# Fitting a nanobody to a YkgJ family cysteine cluster protein

The surface this nanobody covered was mostly loops, with short stretches of strand and helix, and it mixed charged side chains with several tyrosines. It belonged to a YkgJ family cysteine cluster protein from Pyrodictiaceae. All the structures and outcomes here came from computation, and none was measured in a lab.

Target sequence: MPVLQLALRLQGLVLNHHPLERRLNFLRRNTVKILLSVSTSPPELRLACSIGSRYCAKCCYGTEMPLSKEDIKRIMSLGYEIHEFVKVEADGIPRLKNVNGHCVFLDEDTGRCKIYPWRPLGCRLYPLVYVDGTGPGFDEYCPLVKLLTDDEKNLIIKRLGKYLLKLVEEVYG

Starting nanobody: QLQLVESGGGLVQAGGSMRLSCAASRNIERFTMGWHRQAPGKQRELVAKISGDSTVYADSVKGRFTISRDNTKNTVYLQMNSLKVEDTAVYYCAALYTQSGRYYWGQGTQVTVSS

Predicted starting complex, target first:
Amino acid sequence: MPVLQLALRLQGLVLNHHPLERRLNFLRRNTVKILLSVSTSPPELRLACSIGSRYCAKCCYGTEMPLSKEDIKRIMSLGYEIHEFVKVEADGIPRLKNVNGHCVFLDEDTGRCKIYPWRPLGCRLYPLVYVDGTGPGFDEYCPLVKLLTDDEKNLIIKRLGKYLLKLVEEVYG
Amino acid sequence: QLQLVESGGGLVQAGGSMRLSCAASRNIERFTMGWHRQAPGKQRELVAKISGDSTVYADSVKGRFTISRDNTKNTVYLQMNSLKVEDTAVYYCAALYTQSGRYYWGQGTQVTVSS
Repeated sequence: MPVLQLALRLQGLVLNHHPLERRLNFLRRNTVKILLSVSTSPPELRLACSIGSRYCAKCCYGTEMPLSKEDIKRIMSLGYEIHEFVKVEADGIPRLKNVNGHCVFLDEDTGRCKIYPWRPLGCRLYPLVYVDGTGPGFDEYCPLVKLLTDDEKNLIIKRLGKYLLKLVEEVYG
Repeated sequence: QLQLVESGGGLVQAGGSMRLSCAASRNIERFTMGWHRQAPGKQRELVAKISGDSTVYADSVKGRFTISRDNTKNTVYLQMNSLKVEDTAVYYCAALYTQSGRYYWGQGTQVTVSS
């Protein structure tokens, strides 16, 4: 198991003092799963994006996710050609391509990404994003962000913020 | 893929009020919308931004300016009250696609505050 659910363990430690607090923290733990992987490449933030039998997929519609050189190499290694998934716009930045308003890799029937284990770094870190003027922060467009406490947000930034900053530096200079 | 067009600028006396509008070519719900300004010989600076229900203002305009948006009309507004001569600038509408960090800019509208 390469990733620890650190937030759930911290919530579990809090539960030991009061039955009602244990029940509330247990429910919170079951609603939000946070997987922090810092020893695997690429690093990953996973929230529980499934609702019933489908995946949420809101972030895959109208994507403008920038791609690092490593992202492009990884996806090409699956057998994709660059023109199938990369769009380079006037700013010179390679980005995920949309078809019919959604990411080329989105399976609309299930809401699943066709290349989920090999997603671009930005997708793996989402909803952790760079907030102009502030640095690493969270995209409130993702409905799961409102379920994160400030402590959880701070922990995610502490552990994963450097990978986001590296992506931003490569792509935006 | 996103076009922004500002309107509502012009000449106003100090102490007066003015409302700027920014029409977007498509839905803006997913964007952090903002107003920036650039006075002659100065760098462009943030005036106000809105993301969801959260707003941020430059210290120089707090209490005088209010940013708002209407997602059903794809429009962002800047209500400017108690205007000062130092508010004279070209005002630009900006849209930040938070997922990607990409900015889109309008062409700007001139605001001139006379004493």

Residues are numbered sequentially along each chain, without an antibody numbering scheme. Each trial mutated the current lead, meaning the best design so far, and was compared with it. The first lead was the starting nanobody, which had no reliably modelled position on the target.

## 1. S51->K/Y103->F

S51->K in CDR2 and Y103->F in CDR3 were predicted to leave binding about the same. One added a positive charge and the other removed a hydroxyl, but the nanobody still could not be placed with confidence. The starting sequence remained the lead.

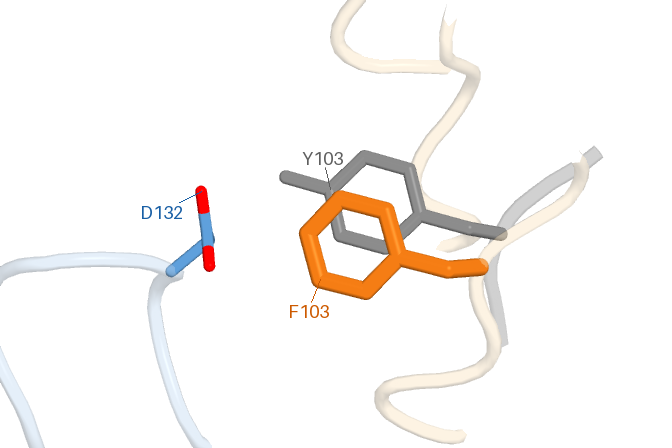
Y103->F with target D132, showing the old side chain in gray, the new one in orange and the target in blue. Here and below, any dashes link polar atoms that lie close in one sampled model; some don't hold up in repeat predictions, and the text doesn't count them.

## 2. L96->Y/G101->H

The CDR3 pair L96->Y/G101->H was predicted to improve binding, and both mutations were carried forward. The nanobody now had a defined position. Its Y96 lay against target D132, its H101 touched target V129, Y130, V168 and Y172, and each hydrogen-bonded to the backbone of target Y130.

Unlike leucine and glycine, tyrosine and histidine offer a ring for packing along with a polar group. That combination may have anchored the loop, though neither mutation was tried alone.

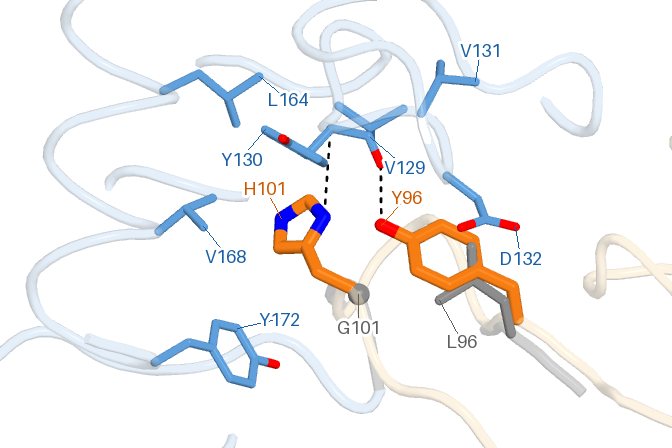
L96->Y/G101->H with target V129, Y130, D132, V168 and Y172.

## 3. Y97->F/Y103->N

Y97->F/Y103->N was predicted to impair binding. In the current lead, Y97 hydrogen-bonded to the backbone of target G62 and rested on target E64, while Y103 both touched and hydrogen-bonded to target D132. The mutant had no dependable placement, perhaps because it lacked the hydroxyl at 97, the ring's reach at 103, or both.

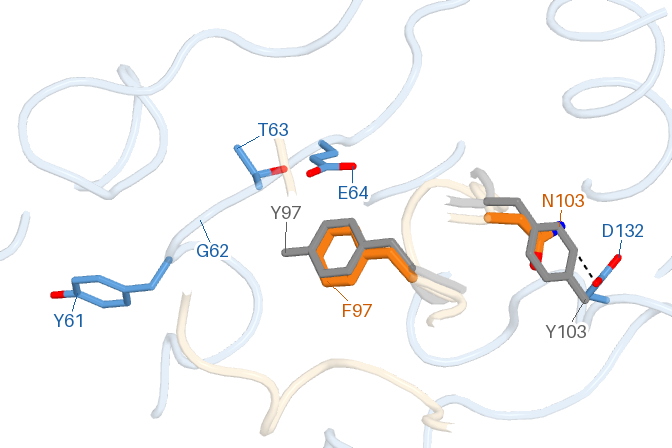
Y97->F/Y103->N with target G62, E64 and D132.

## 4. E29->M/S51->H

Combining E29->M with S51->H impaired predicted binding. E29, in CDR1, had formed a salt bridge with target K58 and leaned on target Y141, whereas the nanobody's S51 had no consistent partner. Methionine cannot replace that charge pairing, which may be why the modelled complex became uncertain, although the bulkier histidine could also have contributed.

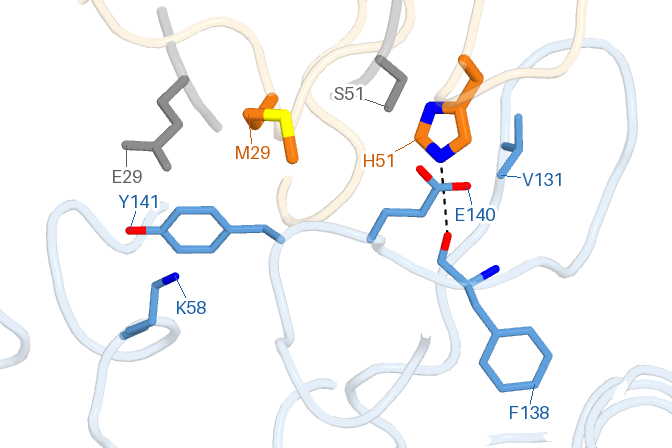
E29->M/S51->H with target K58, E140 and Y141.

## 5. E29->R/Y97->N

E29->R/Y97->N was predicted to impair binding, and no clear binding arrangement emerged. Arginine put a positive charge where glutamate had paired with target K58, inviting repulsion. Asparagine may also have been too short to reach the target's G62 backbone as tyrosine had.

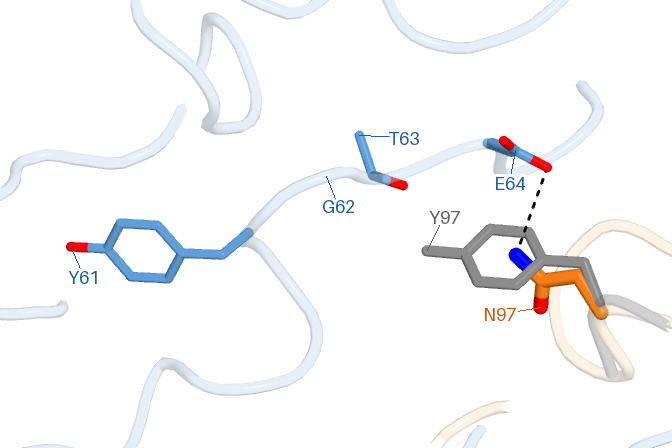
Y97->N with target Y61, G62, T63 and E64.

## 6. R102->G

On its own, R102->G was predicted to impair binding. The arginine had formed salt bridges with target E89 and D91 and lain against target R95, despite their like charges. With glycine, the nanobody lost its defined position. The acidic partners probably outweighed the nearby positive charge, though extra loop flexibility could have hurt too.

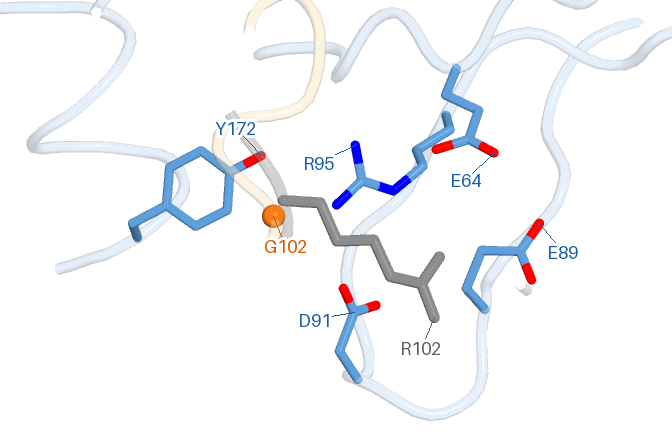
R102->G with target E89, D91 and R95.

## 7. Y96->F/T98->M

Predicted binding was impaired by Y96->F/T98->M. Both mutations removed a hydroxyl: Y96 had hydrogen-bonded to the target's Y130 backbone, and T98 to target D139. Their nonpolar replacements could not do the same, a plausible reason why this variant could not be placed reliably.

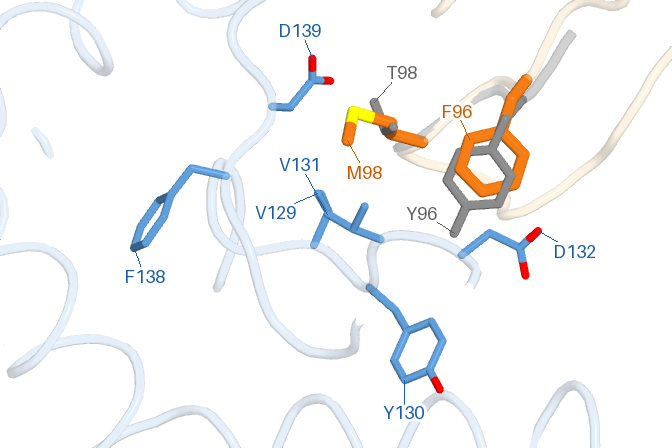
Y96->F/T98->M with target V129, Y130, D132 and D139.

## 8. R30->M

R30->M left predicted binding essentially unchanged and was not kept. Methionine preserved the packing against target Y141 but gave up arginine's hydrogen bonds to the backbone of target C59 and Y61. Meanwhile, the nanobody's R26 gained a hydrogen bond to the target's G62 backbone, which may have offset the loss.

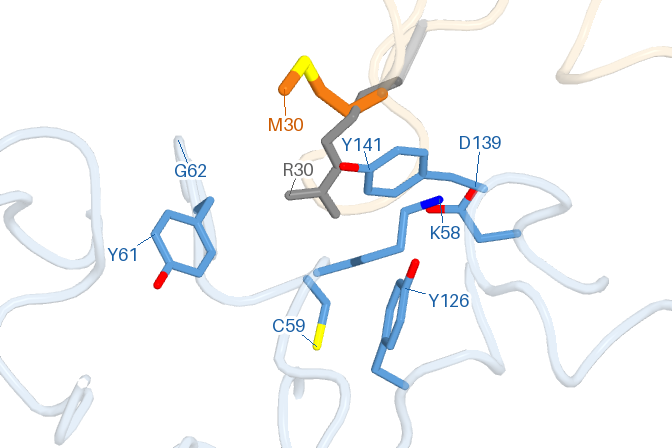
R30->M with target C59, Y61, G62 and Y141.

## 9. G52->I/Y97->H

G52->I/Y97->H was predicted to improve binding and became the current lead. Where glycine had made no lasting contact, I52 settled against target E140 and Y141, and its backbone hydrogen-bonded to that glutamate. The nanobody's S51 side chain and D53 backbone also gained hydrogen bonds to target E140.

H97 kept tyrosine's contacts with target G62 and E64, while the nanobody's H101 lost its hold on target V129, V168 and the Y130 backbone. Bringing CDR2 into the interface seemed the likelier source of the gain, but the mutations were not separated.

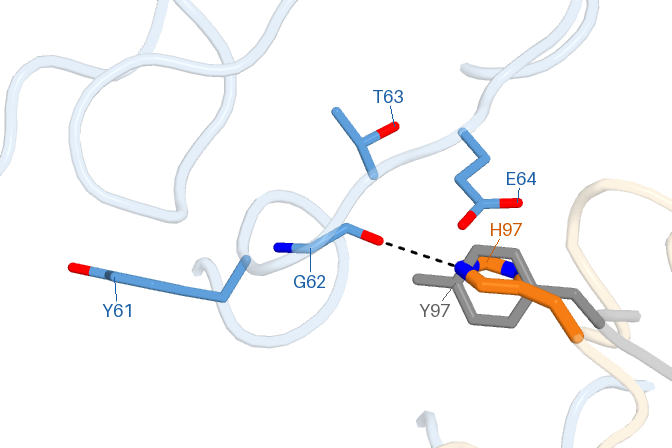
Y97->H with target Y61, G62, T63 and E64.

## 10. S100->N

S100->N was predicted to impair binding severely. Serine had hydrogen-bonded to target E64 and packed against target E64 and R95, while its backbone bonded to target R95 and Y172. Asparagine kept most of this, but bonded to R95 through its side chain instead of its backbone. So modest an exchange did not readily explain the size of the loss, although the larger residue may have crowded the loop.

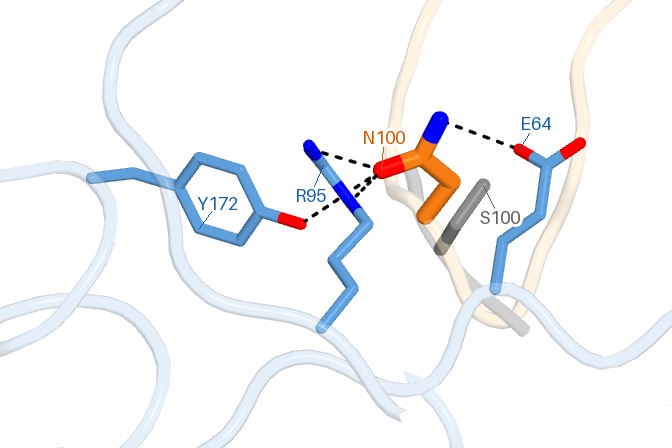
S100->N with target E64, R95 and Y172.

## 11. S100->G

S100->G was predicted to improve binding greatly and was carried forward. Glycine gave up serine's side-chain contacts, keeping only the backbone hydrogen bonds to target R95 and Y172. With no new contact to account for the gain, one inference was that the backbone mattered most here. Glycine needs little room and allows turns that strain other residues.

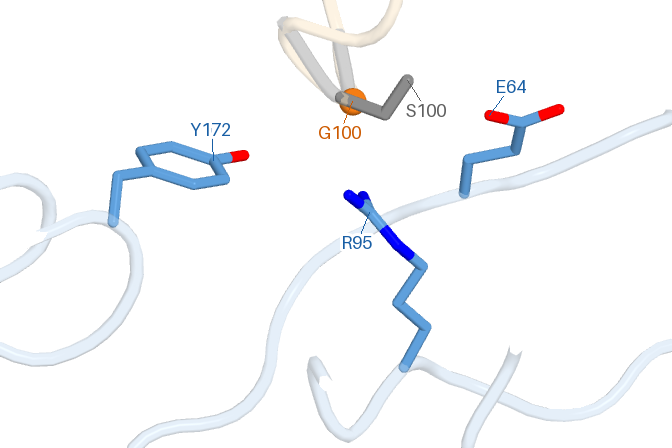
S100->G with target E64, R95 and Y172.

## 12. R30->L/Y96->F

Together, R30->L and Y96->F sharply impaired predicted binding. In the current lead, R30 hydrogen-bonded to the backbone of target C59, Y61 and G62 and formed a salt bridge with target D139. Leucine retained only the packing against target Y141.

F96 lost tyrosine's hydrogen bonds to the backbone of target Y130 and D132, and merely grazed the latter. The nanobody's R102 also lost its salt bridge to target D91, and its Y103 no longer packed against target D132. Losing polar anchors in two loops at once probably contributed to the large effect.

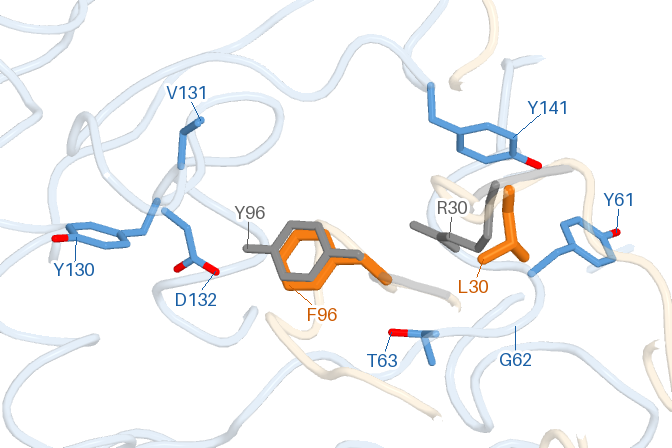
R30->L/Y96->F with target Y61, G62, Y130, D132 and Y141.

## 13. T98->G/H101->G

T98->G/H101->G was predicted to impair binding. T98 had rested against target V129 and D139, and H101 against target Y130, D132 and Y172. The glycines made only glancing contact, suggesting that at least one of these positions needed a side chain to fill the space.

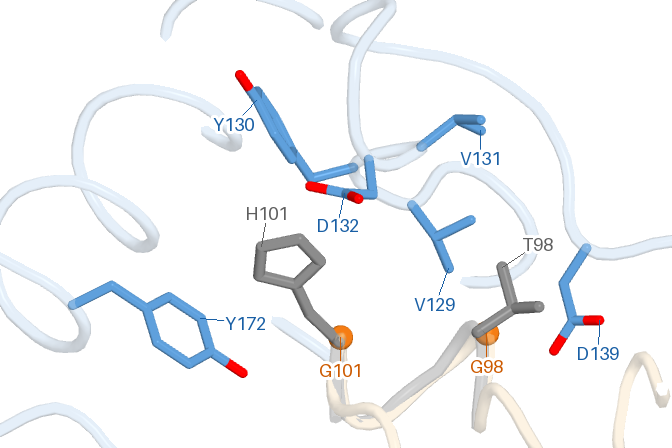
T98->G/H101->G with target V129, Y130, D132, D139 and Y172.

## 14. D53->F/Y96->F

The pair D53->F/Y96->F impaired predicted binding. F53 removed a like charge beside target E140, kept the backbone hydrogen bond to it and packed against target E140 and K146, but it sacrificed the salt bridge to that lysine.

F96 still touched target D132 but lost the hydrogen bonds to the target backbone. Salt bridges from the nanobody's R26 to target E64 and its R102 to target D91 disappeared as well. The added packing apparently did not make up for these polar losses.

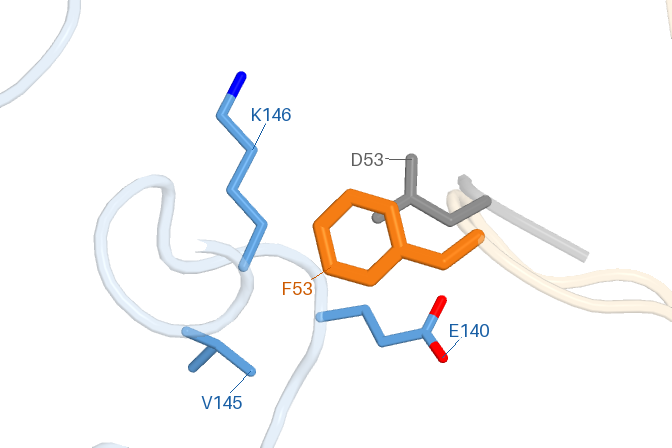
D53->F with target E140, V145 and K146.

## 15. I52->K/R102->H

I52->K/R102->H was predicted to impair binding. Lysine lost isoleucine's packing against target E140 and Y141 and brought a positive charge near target K58. Histidine stayed against target R95 and hydrogen-bonded to target E64, but lacked arginine's salt bridges to target E89 and D91. The nanobody's R26 also lost its salt bridge to target E64. Poorer charge matching at either mutated site could have been responsible.

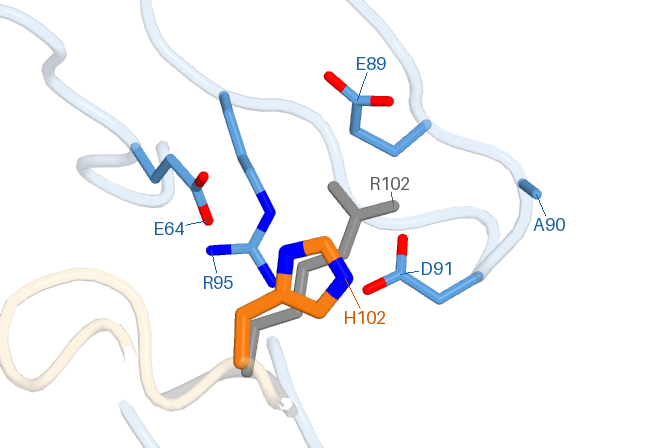
R102->H with target E64, E89, D91 and R95.

## 16. G100->F

G100->F was predicted to impair binding by a wide margin. The ring found largely hydrophobic company in target M65, P66, G122, L164, L167 and V168, but the backbone hydrogen bonds to target R95 and Y172 were gone.

Farther away, the nanobody's E29 lost its salt bridge to target K58, and its R30 and D53 lost hydrogen bonds to target G62 and E140, respectively. Making room for the ring may have shifted all three CDRs.

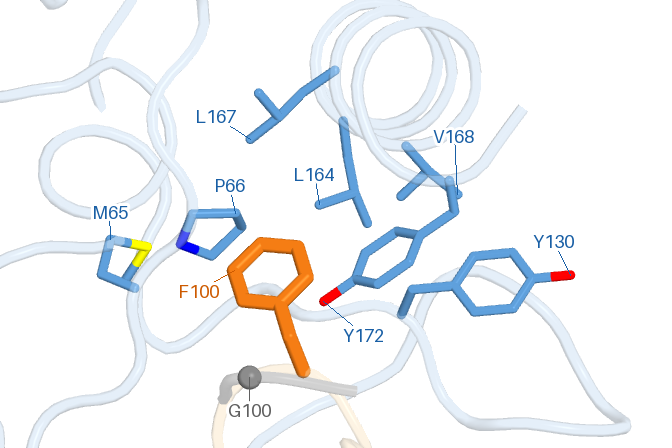
G100->F with target M65, P66, L164, L167 and V168.

## The best design

The lead from trial 11 was the best overall, with far better predicted binding than the start and a confidently modelled interface. It carried G52->I/L96->Y/Y97->H/S100->G/G101->H.

Final nanobody: QLQLVESGGGLVQAGGSMRLSCAASRNIERFTMGWHRQAPGKQRELVAKISIDSTVYADSVKGRFTISRDNTKNTVYLQMNSLKVEDTAVYYCAAYHTQGHRYYWGQGTQVTVSS

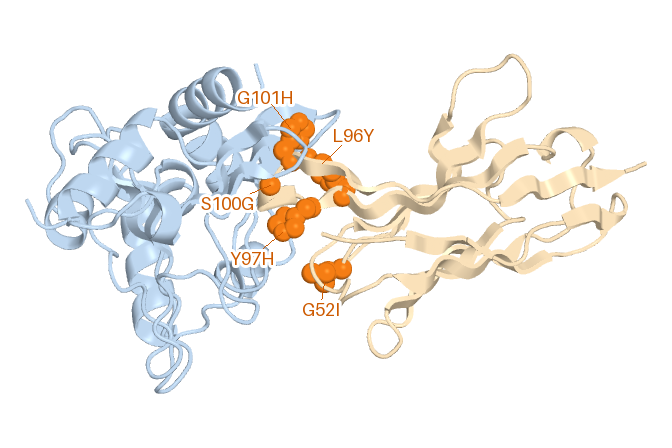
The whole final complex, with the target in pale blue, the nanobody in pale orange and the side chains that differ from the start as orange spheres.

## What this target wants from a binder

In CDR3, the predictions favored polar rings: tyrosine at 96 and histidine at 101 around target Y130 and D132, and histidine or tyrosine at 97 by the target's G62 backbone. Single mutations gave the clearest evidence, supporting glycine at 100 and arginine at 102, the latter facing target E89 and D91. The nanobody's T98 and Y103 added packing, and its Q99 and Y104, never varied, hydrogen-bonded to the target loop around E64.

In CDR1, the favored design paired an acid at 29 with target K58, and arginines at 26 and 30 with target E64 and D139, although an earlier lead tolerated methionine at 30. In CDR2, it set a hydrophobic residue at 52 against target E140 and Y141, flanked by a hydrogen-bonding serine at 51 and an acid at 53 facing target K146.

The predictions argued most directly against bulk at 100 and against stripping the side chain from 102. With less certainty, because those mutations came in pairs, they also disfavored removing the hydroxyl at 96, placing glycines at 98 and 101, and bringing positive charge near target K58.